# Designing a minibinder for an NlpC/P60 protein

The target, an NlpC/P60 domain-containing protein from Rhodobacter capsulatus: MKHWAANYVGAEASDCWAFARQVWAERFGLQVPSMPYDPNDPRLVRRAFGEAPQHGWERVEAPREGDAVLMTKGIRPCHIGIWIEAESRGCLHWVERTGVVFTTRAMLRDLGYGVCGYWRHPALGGRA

The starting design, a minibinder of 85 residues: MDEEINRKTDELAEKYSPREIVEILKEYGREHGINSKAYKRFVEEFEKLADEYERVSEEEREFIYAQFVKLLKLFFSSGYSGILQ

Co-folded model of the target and the binder:
Amino acid sequence: MKHWAANYVGAEASDCWAFARQVWAERFGLQVPSMPYDPNDPRLVRRAFGEAPQHGWERVEAPREGDAVLMTKGIRPCHIGIWIEAESRGCLHWVERTGVVFTTRAMLRDLGYGVCGYWRHPALGGRA
Amino acid sequence: MDEEINRKTDELAEKYSPREIVEILKEYGREHGINSKAYKRFVEEFEKLADEYERVSEEEREFIYAQFVKLLKLFFSSGYSGILQ
């Protein structure tokens, strides 16, 4: 039986943040606030994960299913996906011009993504 | 932009099965002396997807195929678009 993340491959989204919010709402029951998305604006990281205690996200050293994955690609500091633990472990993410794809940890590195950190919302912790 | 790469990738996927594409990648690597571990890992991941594509029910094949093609687009865009020539 396949992992539920497979059903998202090919889904439409306006950007990586909008996609991640859709998955958190649909699969995890977690309502994450909408924010203007700009891949070149590091304030997204601060507002979404680190600076706003009302959001509740905590940085973690080892990811679990549902955790936010903060990445860079080249000089762009703000690419975001969701950690998935199917038969392989990796990132479900929306990529500009490609759409939603699952990328294993090894392939993230090989495709030139740098992982900046993992973030866990307390509502996700009961599921880890 | 990656639009041309994506179009050529779609054309390749329409002409060849996932297994056939894996073999094309293996032959390209041999012909051009590509020994990098990254290239080998890409081919192994595509081969795993091709294996899965061949094993699963017809309904499940749609998602495996979509994953294969989208991952192939990322691969070609990451510096391997010369294979599409």

The site on the target includes a helical stretch bearing Met107, Asp110 and Leu111, strand residues Val95, Thr98, Val101 and Phe102, and nearby Ala6, Val9 and Arg97. The binder faces it with helices 1, 3 and 4.

All structures and binding effects described here come from prediction, not from laboratory experiments. Each variant makes replacements in the current lead, initially the starting design, and is compared with it.

## Along helix 4

What happens with Glu60Thr + Leu74Arg?

This variant is expected to be a far weaker binder, with no reliable placement on the target. Binder Glu60 only grazes target Lys2, but Leu74 nestles among target Val95, Thr98, Val101 and Leu111. Putting a charge into that greasy patch is the likelier cause, although the replacements are not tested separately.

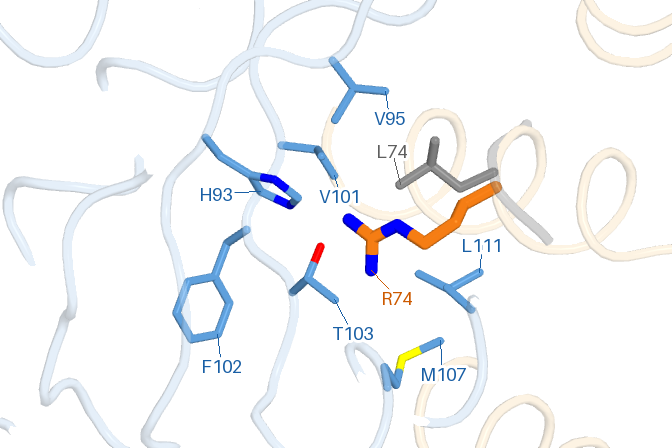
Leu74Arg laid onto the earlier design's pose near target Val95, Val101 and Leu111, with the old side chain gray, the new one orange and target residues blue. The close-ups each come from a single predicted structure, whose polar contacts are dashed; some don't hold up in repeat predictions, and the text doesn't count them.

How does Lys70Gly + Gly82Ser fare?

It comes out ahead in the prediction and becomes the current lead. Binder Lys70 lies against target Val9, Thr98 and Val101 and hydrogen-bonds to the Thr98 backbone; glycine merely brushes Thr98 and Val101. Position 82 makes no lasting contact either way. Binder Phe63 and Ala66 gain contacts with target Ala6 and Val9, respectively, so removing the long lysine may let the helix settle differently.

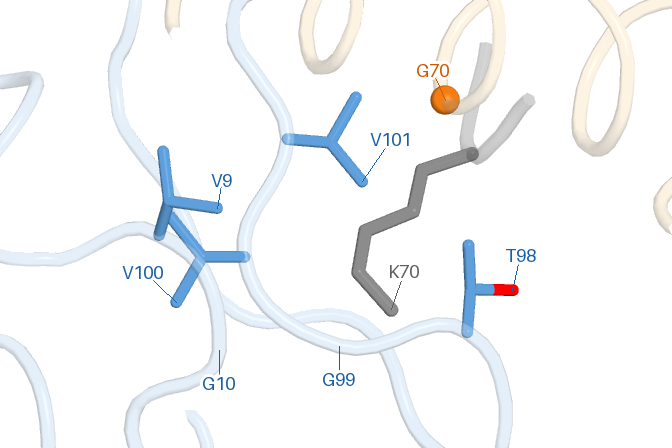
Lys70Gly with target Val9, Thr98 and Val101.

What about Glu45Leu + Gly70Tyr?

The pair is predicted to be very harmful, leaving no trustworthy complex. Binder Glu45 rests against target Met107 in the current lead, while Gly70 sits close to target Thr98 and Val101. A rigid ring may not fit there, but losing the glutamate could matter as much.

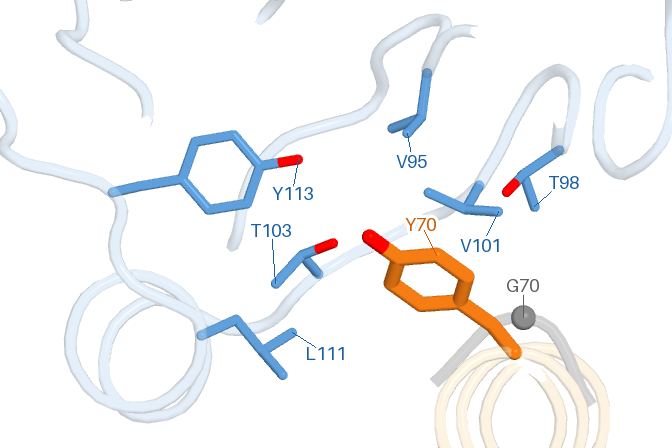
Gly70Tyr with target Val95, Thr98 and Val101.

What does Phe63Ala do?

It is expected to help and is carried forward. Binder Phe63 leans on target Ala5 and Ala6, whereas alanine only skims target Ala6 and Val9. In helix 1, binder Glu3 gains contact with target Arg97. The ring may have been holding the binder away from a better fit.

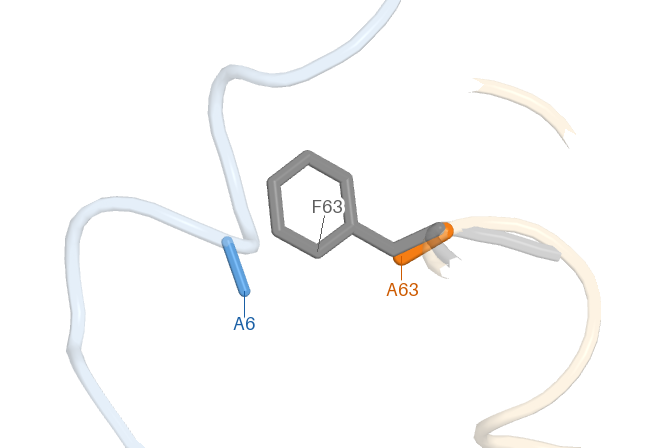
Phe63Ala beside target Ala6, with the old binder laid onto the new pose.

And Phe75His?

This variant ranks worse. Binder Phe75 lightly touches target Leu111, and the more polar histidine keeps no regular contact. Binder Lys73 also loses target Thr98, and binder Ser78 loses target Leu111, suggesting that the phenylalanine supports the surrounding interface.

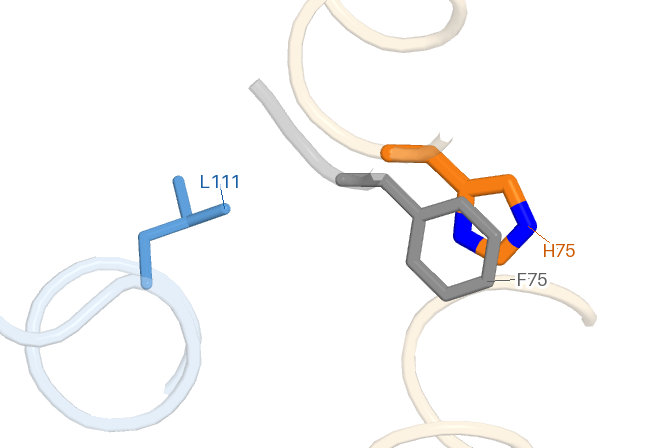
Phe75His beside target Leu111.

## Helix 3 and the contacts around it

What follows from Phe42Leu?

The replacement is predicted to be harmless but brings no advantage, so Phe42 stays. Leucine covers the same target residues, Met107, Asp110 and Leu111, and binder Ser78 gains hydrogen bonds to target Lys73 and the Leu111 backbone. An aromatic ring appears unnecessary here.

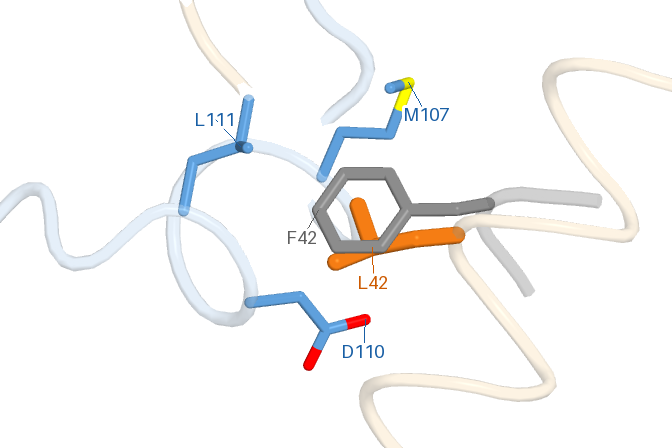
Phe42Leu with target Met107, Asp110 and Leu111.

How does Gln67Arg + Leu71Gln compare?

It falls far behind in the prediction, and its position on the target becomes uncertain. In the current lead, binder Gln67 lies against target Phe102 and hydrogen-bonds to its backbone, while binder Leu71 meets target Met107. The pair plausibly disturbs both a well-placed polar bond and a hydrophobic contact; either could explain the drop.

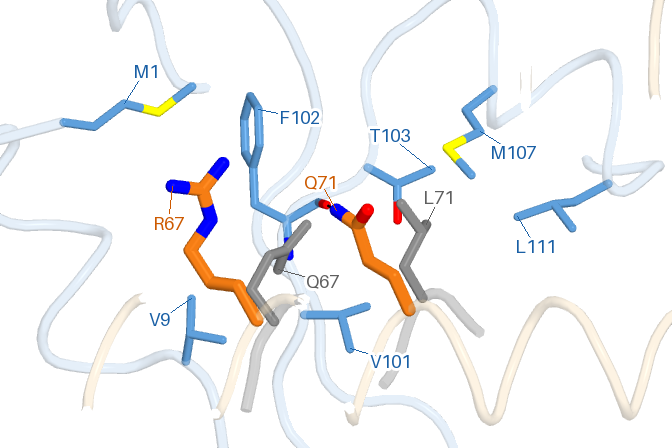
Gln67Arg + Leu71Gln with target Val101, Phe102 and Met107.

What is the effect of Asn6Leu?

This variant is expected to be a stronger binder and takes over as the current lead. Binder Asn6 hydrogen-bonds to the backbone of target Arg97; leucine gives up that bond and rests against the residue instead. Binder Ala63 also closes onto target Ala6. Arginine's hydrocarbon stem can suit a nonpolar partner, and leucine generally favors helices more than asparagine does.

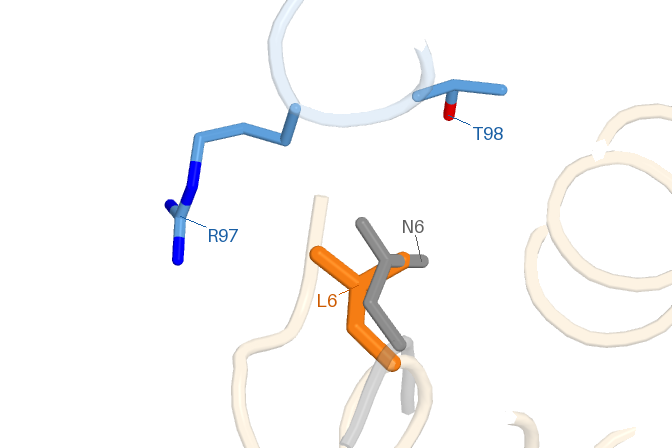
Asn6Leu with target Arg97 and Thr98.

What about Phe42Tyr?

It is expected to hurt. Tyrosine keeps the contacts with target Met107, Asp110 and Leu111 and adds hydrogen bonds to the backbones of the latter two. These may not repay the cost of taking its hydroxyl out of water.

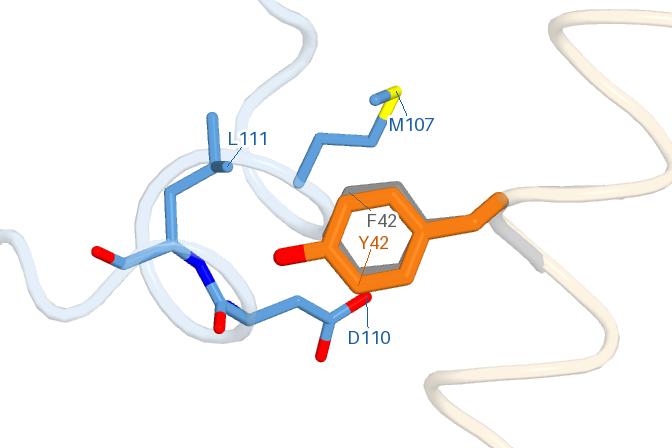
Phe42Tyr with target Met107, Asp110 and Leu111.

Where does Met1Lys + Phe42Ile land?

It comes out behind in the prediction. Binder Met1 grazes target residues Val95 through Thr98, which lysine does not, and Ile42 keeps target Met107 and Asp110 but misses Leu111. Helix 4 trades contacts: Leu71, Leu74 and Phe75 gain target Val101, Tyr113 and Leu111, respectively, while Ala63 and Ala66 lose target Ala6 and Val9. Isoleucine's branched shape may fit poorly, though the lysine could contribute.

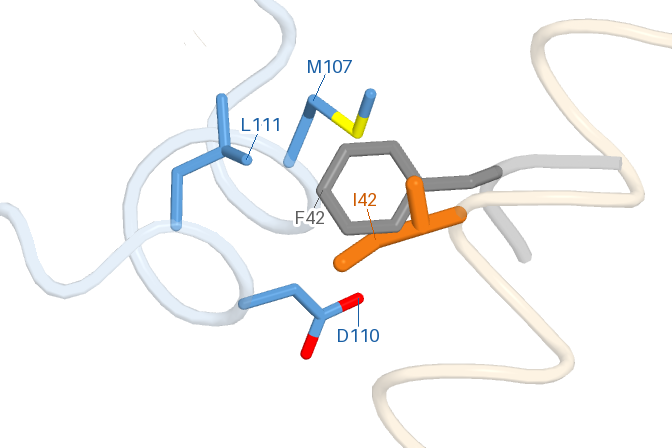
Phe42Ile with target Met107, Asp110 and Leu111.

What comes of Glu45Gln + Leu74Phe?

This variant ranks much worse and has no dependable bound arrangement. Binder Glu45, beside target Met107, loses its charge, and Leu74, against target Val95, Thr98 and Leu111, grows into a ring. The patch may demand leucine's shape, or the glutamate's charge may matter.

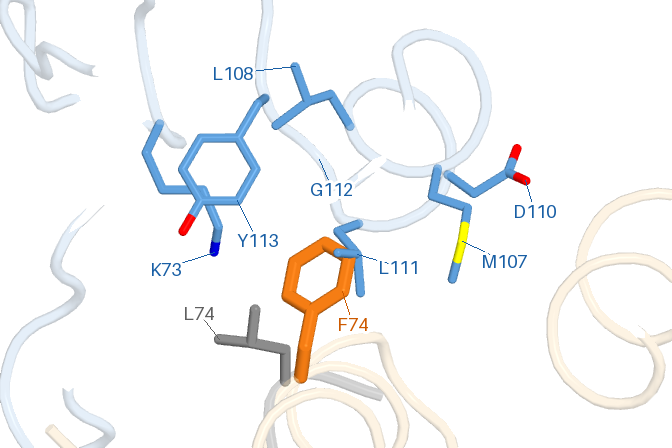
Leu74Phe laid onto the earlier design's pose near target Met107, Leu111 and Tyr113.

How about Leu6Gln + Glu45Phe?

The pair is expected to hurt badly. Binder Gln6 still meets target Arg97, and Phe45 keeps target Met107 while adding Phe102, but binder Ala63 loses target Ala6. These contacts do not explain so large a drop.

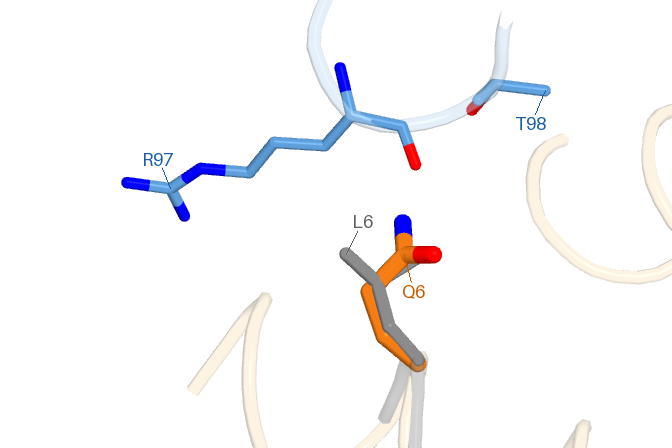
Leu6Gln with target Arg97 and Thr98.

## The outer surface and the hydrophobic face

What does Arg61Gln + Glu62Lys change?

It is predicted to be helpful, and both replacements enter the current lead. Neither of these helix 4 positions holds a contact with the target before or after. An effect on the binder's own helix or surface charge is possible, but the contacts offer no explanation.

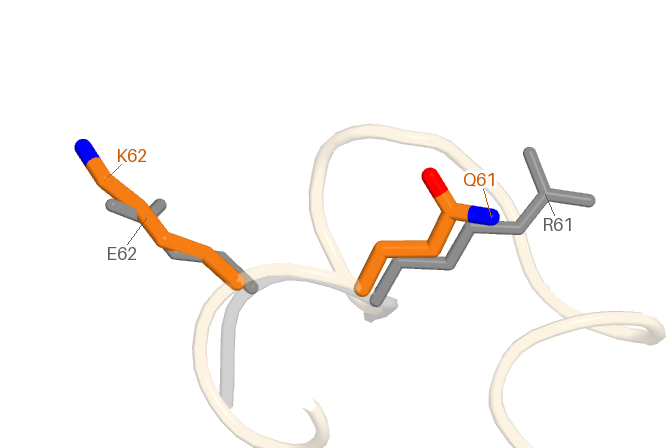
Arg61Gln + Glu62Lys, with no target residue near enough to draw.

How does Phe42Tyr behave in this background?

Here it ranks far worse. Tyrosine again lies against target Met107, Asp110 and Leu111, this time hydrogen-bonding only to the Asp110 backbone. The repeat strengthens the inference that this spot prefers a wholly nonpolar side chain.

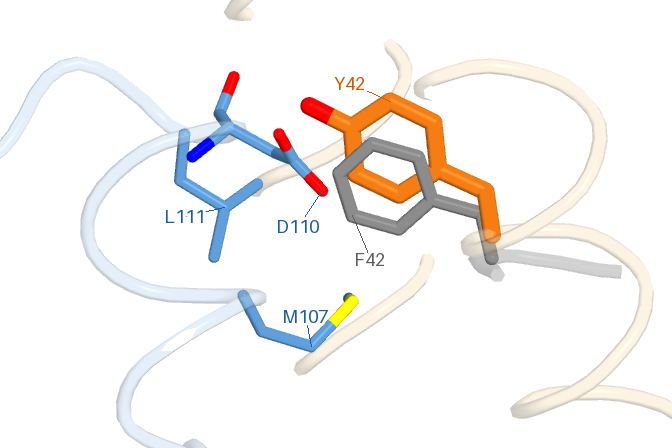
Phe42Tyr with target Met107, Asp110 and Leu111.

What happens with Met1Lys + Phe75Glu?

This variant is expected to be a weaker binder. Lys1 gives up methionine's light touch on target Val95 and Thr98. Binder Glu75 contacts target Leu111 more fully than phenylalanine does, and binder Leu74 gains target Thr98, but binder Phe42 loses target Met107, Asp110 and Leu111. A charge beside this hydrophobic cluster may disrupt it, though the lysine's share is unknown.

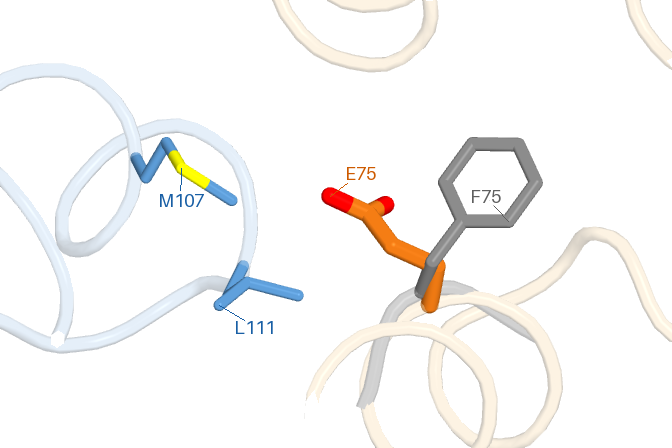
Phe75Glu with target Met107 and Leu111.

And Asp51Asn?

It ranks about level with the current lead and is not kept. Neither side chain at this helix 3 position engages the target, which fits the lack of effect.

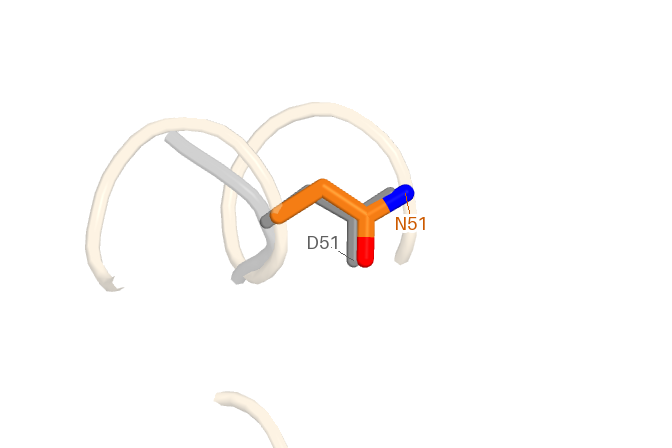
Asp51Asn, with no target residue near enough to draw.

How does Glu45Leu + Leu74Val fare?

It is predicted to be severely harmful, and no credible docking emerges. Valine is shorter and less suited to helices than binder Leu74, so it may fail to reach target Val95 and Leu111. Binder Glu45, beside target Met107, changes too, so the loss cannot be assigned to either.

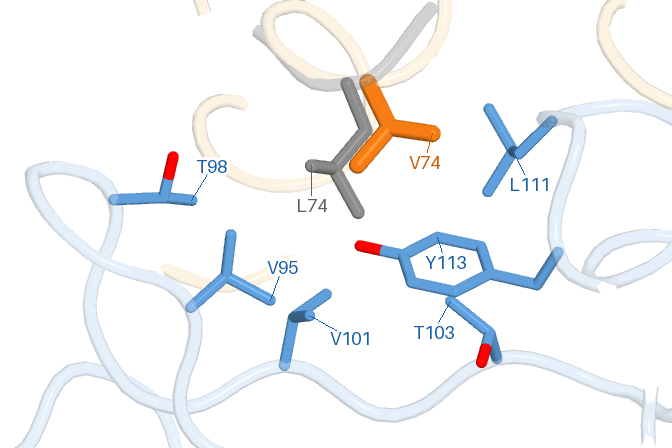
Leu74Val laid onto the earlier design's pose near target Val95, Val101 and Leu111.

What is the result of Ala63Asp + Ala66Glu?

The variant comes out far behind in the prediction. Binder Asp63 still meets target Ala6, and Glu66 keeps target Val9 while adding Gly10. Both now press a negative charge against nonpolar surface, which probably costs more than the added contact returns.

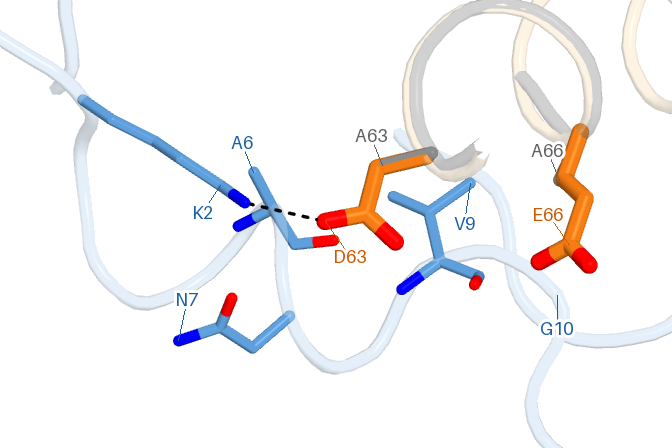
Ala63Asp + Ala66Glu with target Ala6, Val9 and Gly10.

## What this target wants from a binder

The best design overall carries Asn6Leu + Arg61Gln + Glu62Lys + Phe63Ala + Lys70Gly + Gly82Ser. It ranks far better than the starting design, and its interface is predicted with confidence.

Its sequence: MDEEILRKTDELAEKYSPREIVEILKEYGREHGINSKAYKRFVEEFEKLADEYERVSEEEQKAIYAQFVGLLKLFFSSGYSSILQ

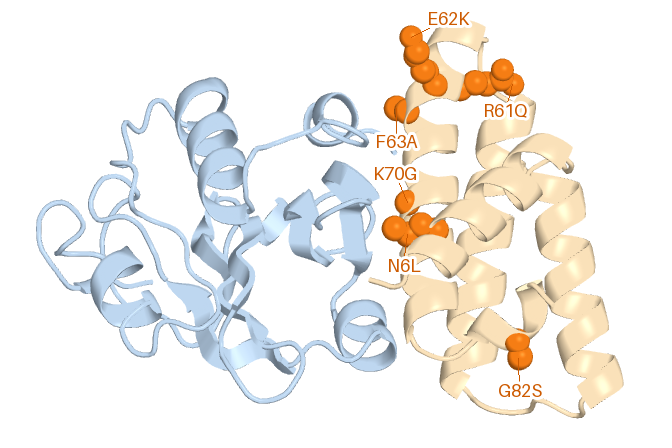
The final complex, with the target pale blue, the binder pale orange and side chains that differ from the start as orange spheres.

The predictions favor a hydrophobic centre: binder Phe42 or Leu42 against target Met107, Asp110 and Leu111, binder Leu71 against target Met107, and binder Leu74 against target Val95 and Leu111, with binder Phe75 alongside. Where helix 4 passes target Ala6, Val9 and Val101, they favor small, uncharged residues: Ala63, Ala66 and Gly70. Leucine at binder position 6 suits target Arg97.

Around this centre, binder Gln67 hydrogen-bonds to the backbone of target Phe102, and binder Glu3 and Arg41 form salt bridges with target Arg97 and Asp110, respectively. Every variant replacing binder Glu45 or Leu74 ranks far worse, so both are worth keeping, although neither is ever changed alone.

The predictions disfavor tyrosine at binder position 42, polar residues at 75 and paired acids at 63 and 66. On this surface, an extra contact or hydrogen bond appears to count for less than a side chain of suitable size and polarity.